The target was a helitron helicase-like domain-containing protein from flowering plants (Mesangiospermae), possibly a single domain of it. Its binding site combined helices and loops bearing several tyrosine, lysine and arginine residues. The binder was a nanobody (VHH).

Target sequence: MALVRKYGKPDVFLTMTCNPNWEEITRELQFGQTPQDRPDIVVRVFRAKLEEMKKQLFEKAILGKVQAYTYVVEFQKRGLPRAHFLLIMTGKYKYTCPEQYDRIISAELPDKHKYPELHKMVVKHMMHCPCGALNKFCPCTKNRPSCKNNYPRPFNETTIQGKDSYPLYRRRNDGPTEMVRNCQLDNRWVVPYNPYLLRMFNCHINIEICSSIKAVKYLFKYIYKGHDRASVSVTDKVDEVEIDEIKQYRDARWVTPPEALWRIYGALN

Starting nanobody: QLQLVESGGGLVQAGGSMRLSCAASRNIIDFHPGWHRQAPGKQRELVAKIFDGATIYADSVKGRFTISRDNTKNTVYLQMNSLKVEDTAVYYCAAIDQRYGEEYWGQGTQVTVSS

The predicted pose of the binder on its target:
Amino acid sequence: MALVRKYGKPDVFLTMTCNPNWEEITRELQFGQTPQDRPDIVVRVFRAKLEEMKKQLFEKAILGKVQAYTYVVEFQKRGLPRAHFLLIMTGKYKYTCPEQYDRIISAELPDKHKYPELHKMVVKHMMHCPCGALNKFCPCTKNRPSCKNNYPRPFNETTIQGKDSYPLYRRRNDGPTEMVRNCQLDNRWVVPYNPYLLRMFNCHINIEICSSIKAVKYLFKYIYKGHDRASVSVTDKVDEVEIDEIKQYRDARWVTPPEALWRIYGALN
Amino acid sequence: QLQLVESGGGLVQAGGSMRLSCAASRNIIDFHPGWHRQAPGKQRELVAKIFDGATIYADSVKGRFTISRDNTKNTVYLQMNSLKVEDTAVYYCAAIDQRYGEEYWGQGTQVTVSS
């Protein structure tokens, strides 16, 4: 939380999840191998994608000028690598109104005739798994009256600022549906994404506006479950430690809780 | 869909000034326009960008270059002052619409700064 005290609350939360079917991974597999058989390749390719993501965010400023950021890489034993970014934008570039949110975030299926490749990637990567009435045995509704991720989300004609953690993004009831696991899904099932980054990285790219300190606490509470590795950087004057990708993968199989991240913040100040 | 045409490049002595123009074939008010450059043997890098009414500059050009636009002419400008030999590159105009992930580039214009 030292980052928040020095620079203010985060503006943007961004998650990138490894796509095991990236061509850079599959082309290096031997006959009969799966990505799970070659964690060394997965980590190497994911690290390269992560460096390109940092270039897009911090050098090319695709979301505007970033004042400070932190990210955590999650290397789960049974899951795919994920990177979670918290971004603090420079004052002129802070996201404070729905019009600004809509320029970088969509929670909708794009028109498949106008944007066929984007549509394909949204269907593949950004649809919440059917749950609730569509699938009573889904883990997200187990022992609950409704989905713990609150899907389906309601239709909204416009994006509005919520009072709590996140805005309510536009989800128009405008007709498009797609078959996902034998269920017909619409905009109520789309996980918020950035179209530019989704096209570039061809993987799960979740983006959210952090409208309150509650969003920051939620992120820290849920990101540091399992085996994570934390890194923190401030774009003004920050050097990251160079680390062997394979060694980093092994060392990140379990991660001490927020104290390690707090130490990194202290060292970067 | 959208065509971008750069003009104004050429040869200039170090310490001189030059203005690049990028004409768009239609209204780009909803886009984030910018200038990038690529020197021989290097990767393309951001030079300047307009983002939601604010401007972003690469550290290497800050204070020397100014990006602006004229929405009535659908044109983006890059005013380059105090030019250095290191500014020699092909300069590309770009316009990005993040709502749909559309990205458009011009063909580039050569800027050569001689000592």

All structures were computed rather than measured, and every outcome rested on a predicted interface. Numbering is sequential along each chain and follows no antibody scheme.

## Mutant 1: E103D

E103D shortened a CDR3 glutamate that lay against target Tyr196 and hydrogen-bonded to it. The mutant was expected to bind more weakly than the current lead, the starting nanobody. It could not be placed reliably, but aspartate, with the same charge and one less methylene, may have fallen short of the tyrosine.

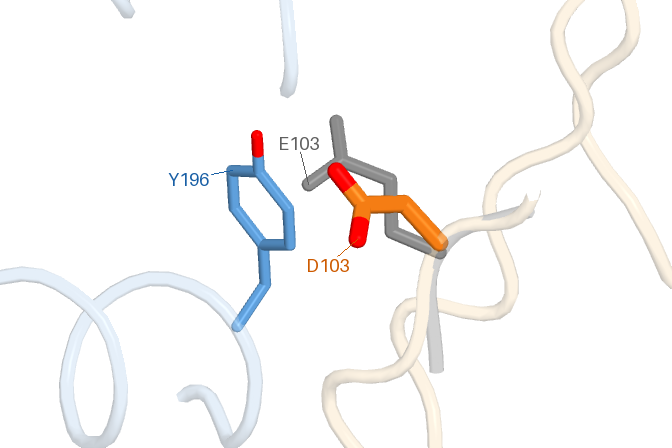
E103D beside target Tyr196, with the old side chain in gray, the new one in orange and target residues in blue. In every panel, a dashed line is a polar contact in that particular model; the text counts only contacts that most of the models share.

## Mutant 2: G101E

G101E added an acidic side chain to a CDR3 glycine whose backbone hydrogen-bonded to target Arg199. Against the current lead, its predicted binding was judged far worse. No dependable pose emerged; the loop possibly lacked room for a side chain.

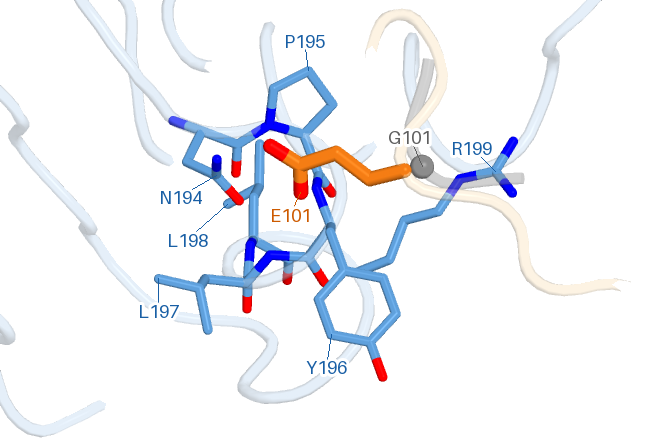
G101E laid onto the lead's pose, with target residues Asn194 through Arg199.

## Mutant 3: G101P

G101P put proline at the same backbone contact with target Arg199. In the prediction, this made the nanobody a far looser binder, with an uncertain placement. That two such different replacements both fared badly suggested a need for glycine's small size or backbone freedom.

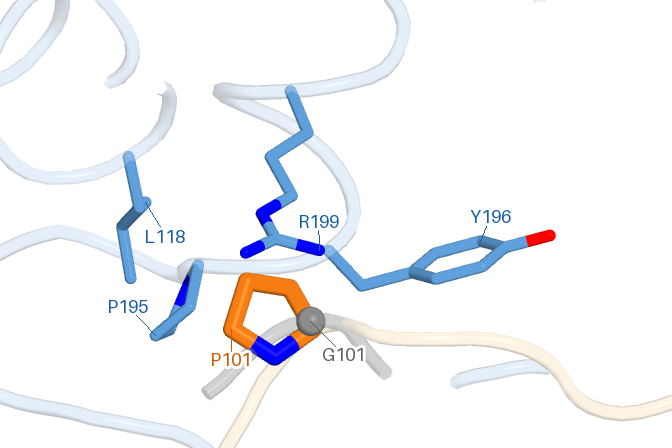
G101P laid onto the lead's pose, with target Leu118, Pro195, Tyr196 and Arg199.

## Mutant 4: F51L

F51L replaced a CDR2 phenylalanine nestled against target Leu63, Gly64, Tyr93 and Tyr95. The mutant was expected to bind much more weakly than the current lead. Its contacts could not be assigned, but leucine presumably failed to fill the space occupied by the flat ring.

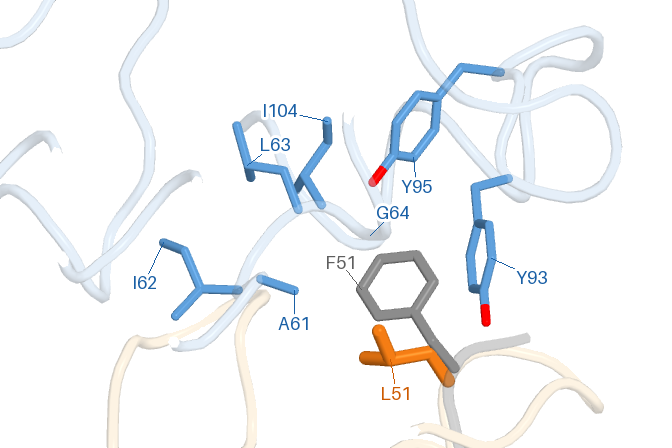
F51L among target Leu63, Gly64, Tyr93, Tyr95 and their neighbors.

## Mutant 5: E102I

E102I exchanged a CDR3 glutamate resting on target Tyr115 for a branched hydrophobic residue. Its computed binding was judged far better, and it became the current lead. Ile102 still touched Tyr115, while Asp30 in the binder's CDR1 gained a salt bridge to target Arg103. A nonpolar side chain probably suited the tyrosine ring better than a carboxylate, which is costly to strip of water, and the new bridge may have helped.

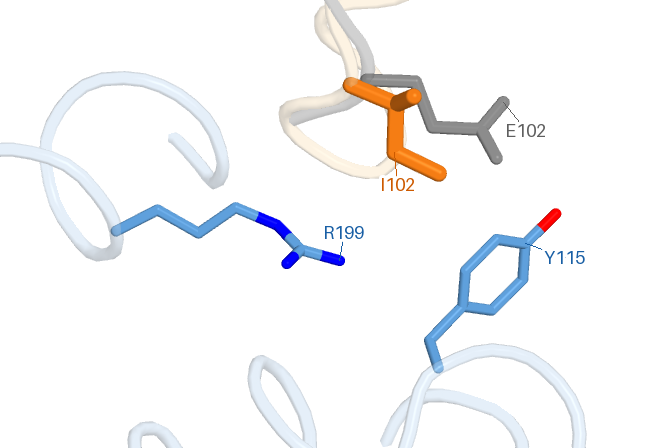
E102I with target Tyr115 and Arg199.

## Mutant 6: Q98L

Q98L removed a CDR3 amide that hydrogen-bonded to target Asn194 and the backbone of target Ile62. As modelled, the nanobody bound neither more tightly nor more loosely, and the mutation was not kept. Leu98 leaned on target Tyr196 instead, so hydrophobic contact may have offset the lost bonds.

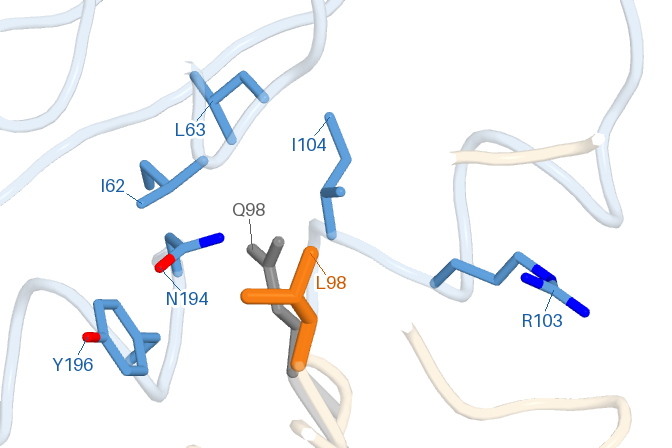
Q98L with target residues including Ile62, Asn194 and Tyr196.

## Mutant 7: Y100I

Y100I replaced a CDR3 tyrosine that touched target Tyr115 and made a backbone hydrogen bond to target Arg199. The mutant was expected to bind more strongly and became the current lead, carrying both E102I and Y100I. Ile100 kept both interactions, so these contacts did not explain the gain; its more compact side chain may have fitted better.

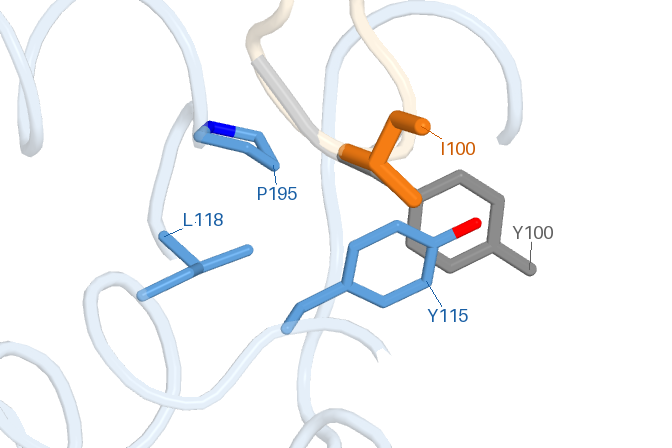
Y100I with target Tyr115, Leu118 and Pro195.

## Mutant 8: I102E

I102E restored glutamate where the current lead's isoleucine lay against target Tyr115 and Arg199. Its predicted binding was judged worse, and isoleucine stayed. Glu102 formed a salt bridge with Arg199 but left Tyr115. The charge pair was apparently worth less than the nonpolar packing, in agreement with mutant 5.

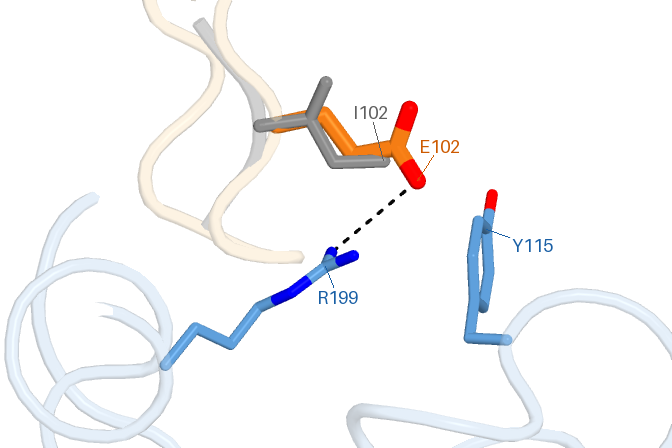
I102E with target Tyr115 and Arg199.

## Mutant 9: D97R

D97R reversed the charge of a CDR3 aspartate that had no consistent contact with the target. The mutation was predicted to make the nanobody a far looser binder. The pose moved, Arg97 only grazed target Asn150, and binder Arg99 lost its contact with target Arg103. Asp97 may have supported the interface indirectly by shaping CDR3.

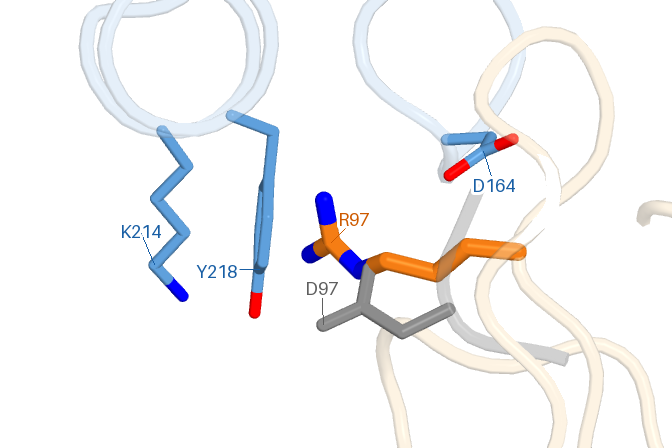
D97R, with the old binder laid onto the new pose, near target Asp164, Lys214 and Tyr218.

## Mutant 10: A54E

A54E placed an acid at a CDR2 alanine that touched target Lys92 and Tyr93. Binding was expected to be on par with the current lead, which was retained. Glu54 touched the same two residues without forming a salt bridge to the lysine, suggesting room for a longer side chain but little reward for its charge.

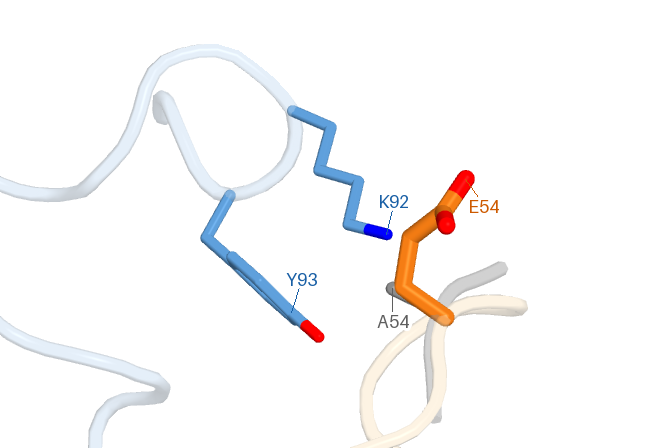
A54E with target Lys92 and Tyr93.

## Mutant 11: I56W

I56W enlarged a CDR2 isoleucine seated on target Gly64, Lys65 and Tyr93. Compared with the current lead, its modelled binding was judged worse. Trp56 met target Ala61 and Lys65 and made a backbone hydrogen bond to Tyr93, but no longer packed against Gly64 or Tyr93. The indole was probably too bulky to sit as isoleucine had.

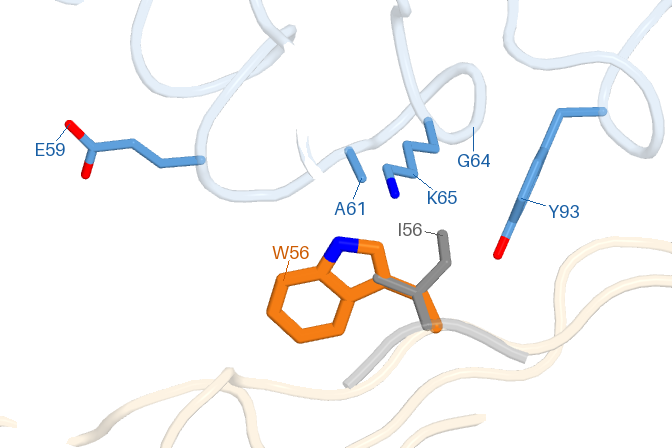
I56W with target Glu59, Ala61, Gly64, Lys65 and Tyr93.

## Mutant 12: F51Y

F51Y added a hydroxyl to the CDR2 ring that, in the current lead, contacted target Leu63, Gly64 and Tyr95. In the prediction, this gave a far looser binder with no trustworthy pose. Together with F51L, the result suggested a snug, nonpolar site that accepted neither a smaller side chain nor an added polar tip.

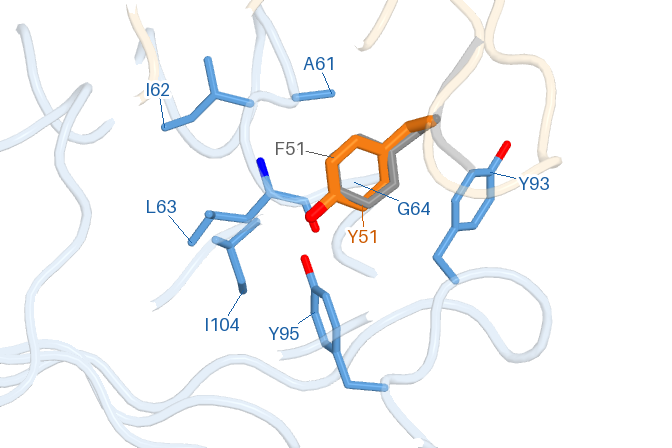
F51Y laid onto the lead's pose, with target residues including Leu63, Gly64, Tyr93 and Tyr95.

## Mutant 13: Q98L

Q98L, now made in the lead carrying Ile100, again removed the hydrogen bonds to target Ile62 and Asn194. This mutant was expected to bind more weakly than the current lead. Leu98 rested on target Tyr196 as before, but binder Leu46 lost contact with target Lys60, and binder Phe51 with target Tyr95. These distant losses may explain why a previously neutral mutation carried a cost in this background.

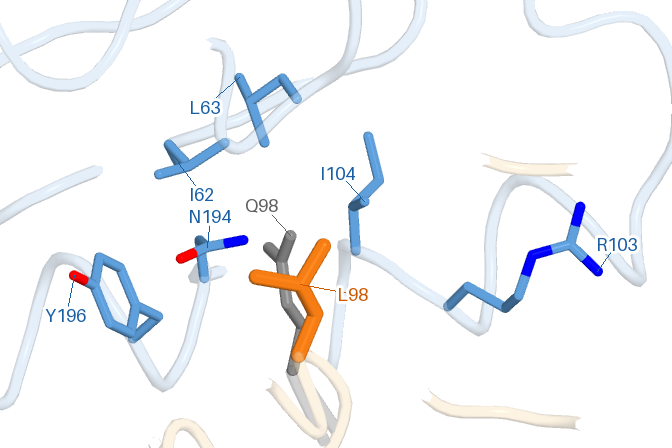
Q98L with target Ile62, Leu63, Arg103, Ile104, Asn194 and Tyr196.

## Mutant 14: Q98Y

Q98Y substituted an aromatic ring for the same glutamine, the partner of target Ile62 and Asn194. Its computed binding was judged equivalent to that of the current lead, so glutamine was kept. Tyr98 lacked both hydrogen bonds and lay against target Arg103, which binder Arg99 no longer touched. The new packing perhaps balanced those losses.

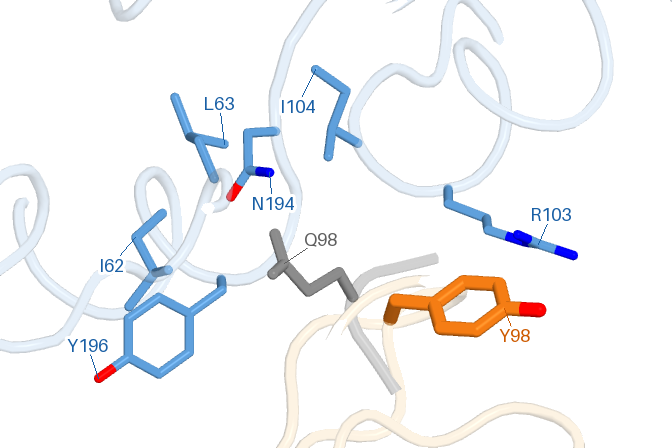
Q98Y with target residues including Ile62, Arg103 and Asn194.

## Final design and preferences of the site

The best design overall was mutant 7, carrying Y100I and E102I. It was predicted to bind far better than the starting nanobody, with moderate confidence in its modelled interface.

Final nanobody: QLQLVESGGGLVQAGGSMRLSCAASRNIIDFHPGWHRQAPGKQRELVAKIFDGATIYADSVKGRFTISRDNTKNTVYLQMNSLKVEDTAVYYCAAIDQRIGIEYWGQGTQVTVSS

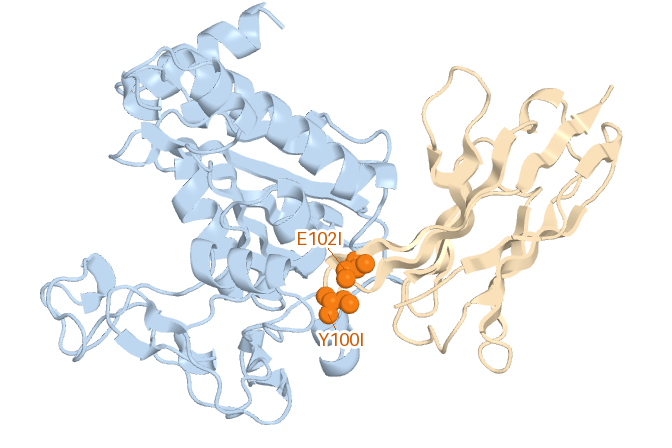
The final complex, with the target in pale blue, the binder in pale orange and the Y100I and E102I side chains as orange spheres.

The interface was carried mainly by CDR3 and CDR2. In CDR3, the predictions favored isoleucine at positions 100 and 102 against target Tyr115, glycine at 101 with its backbone bonded to target Arg199, and glutamate at 103 reaching target Tyr196. In CDR2, they favored phenylalanine at 51 and isoleucine at 56 on the target loops around Gly64 and Tyr93. Binder Asp30 and Asp52 formed salt bridges with target Arg103, although neither was varied. Binder position 54 accepted alanine or glutamate, and position 98 glutamine or tyrosine, with leucine tolerated in only one background.

The predictions most strongly disfavored replacing binder Phe51 or Gly101, or putting arginine in place of Asp97. Aspartate at 103, tryptophan at 56 and glutamate at 102 were also disfavored, the last even when it formed a salt bridge. Overall, they favored closely fitting nonpolar side chains against the target's tyrosine-bearing loops, with the glycine and the acids at 97 and 103 of CDR3 left intact.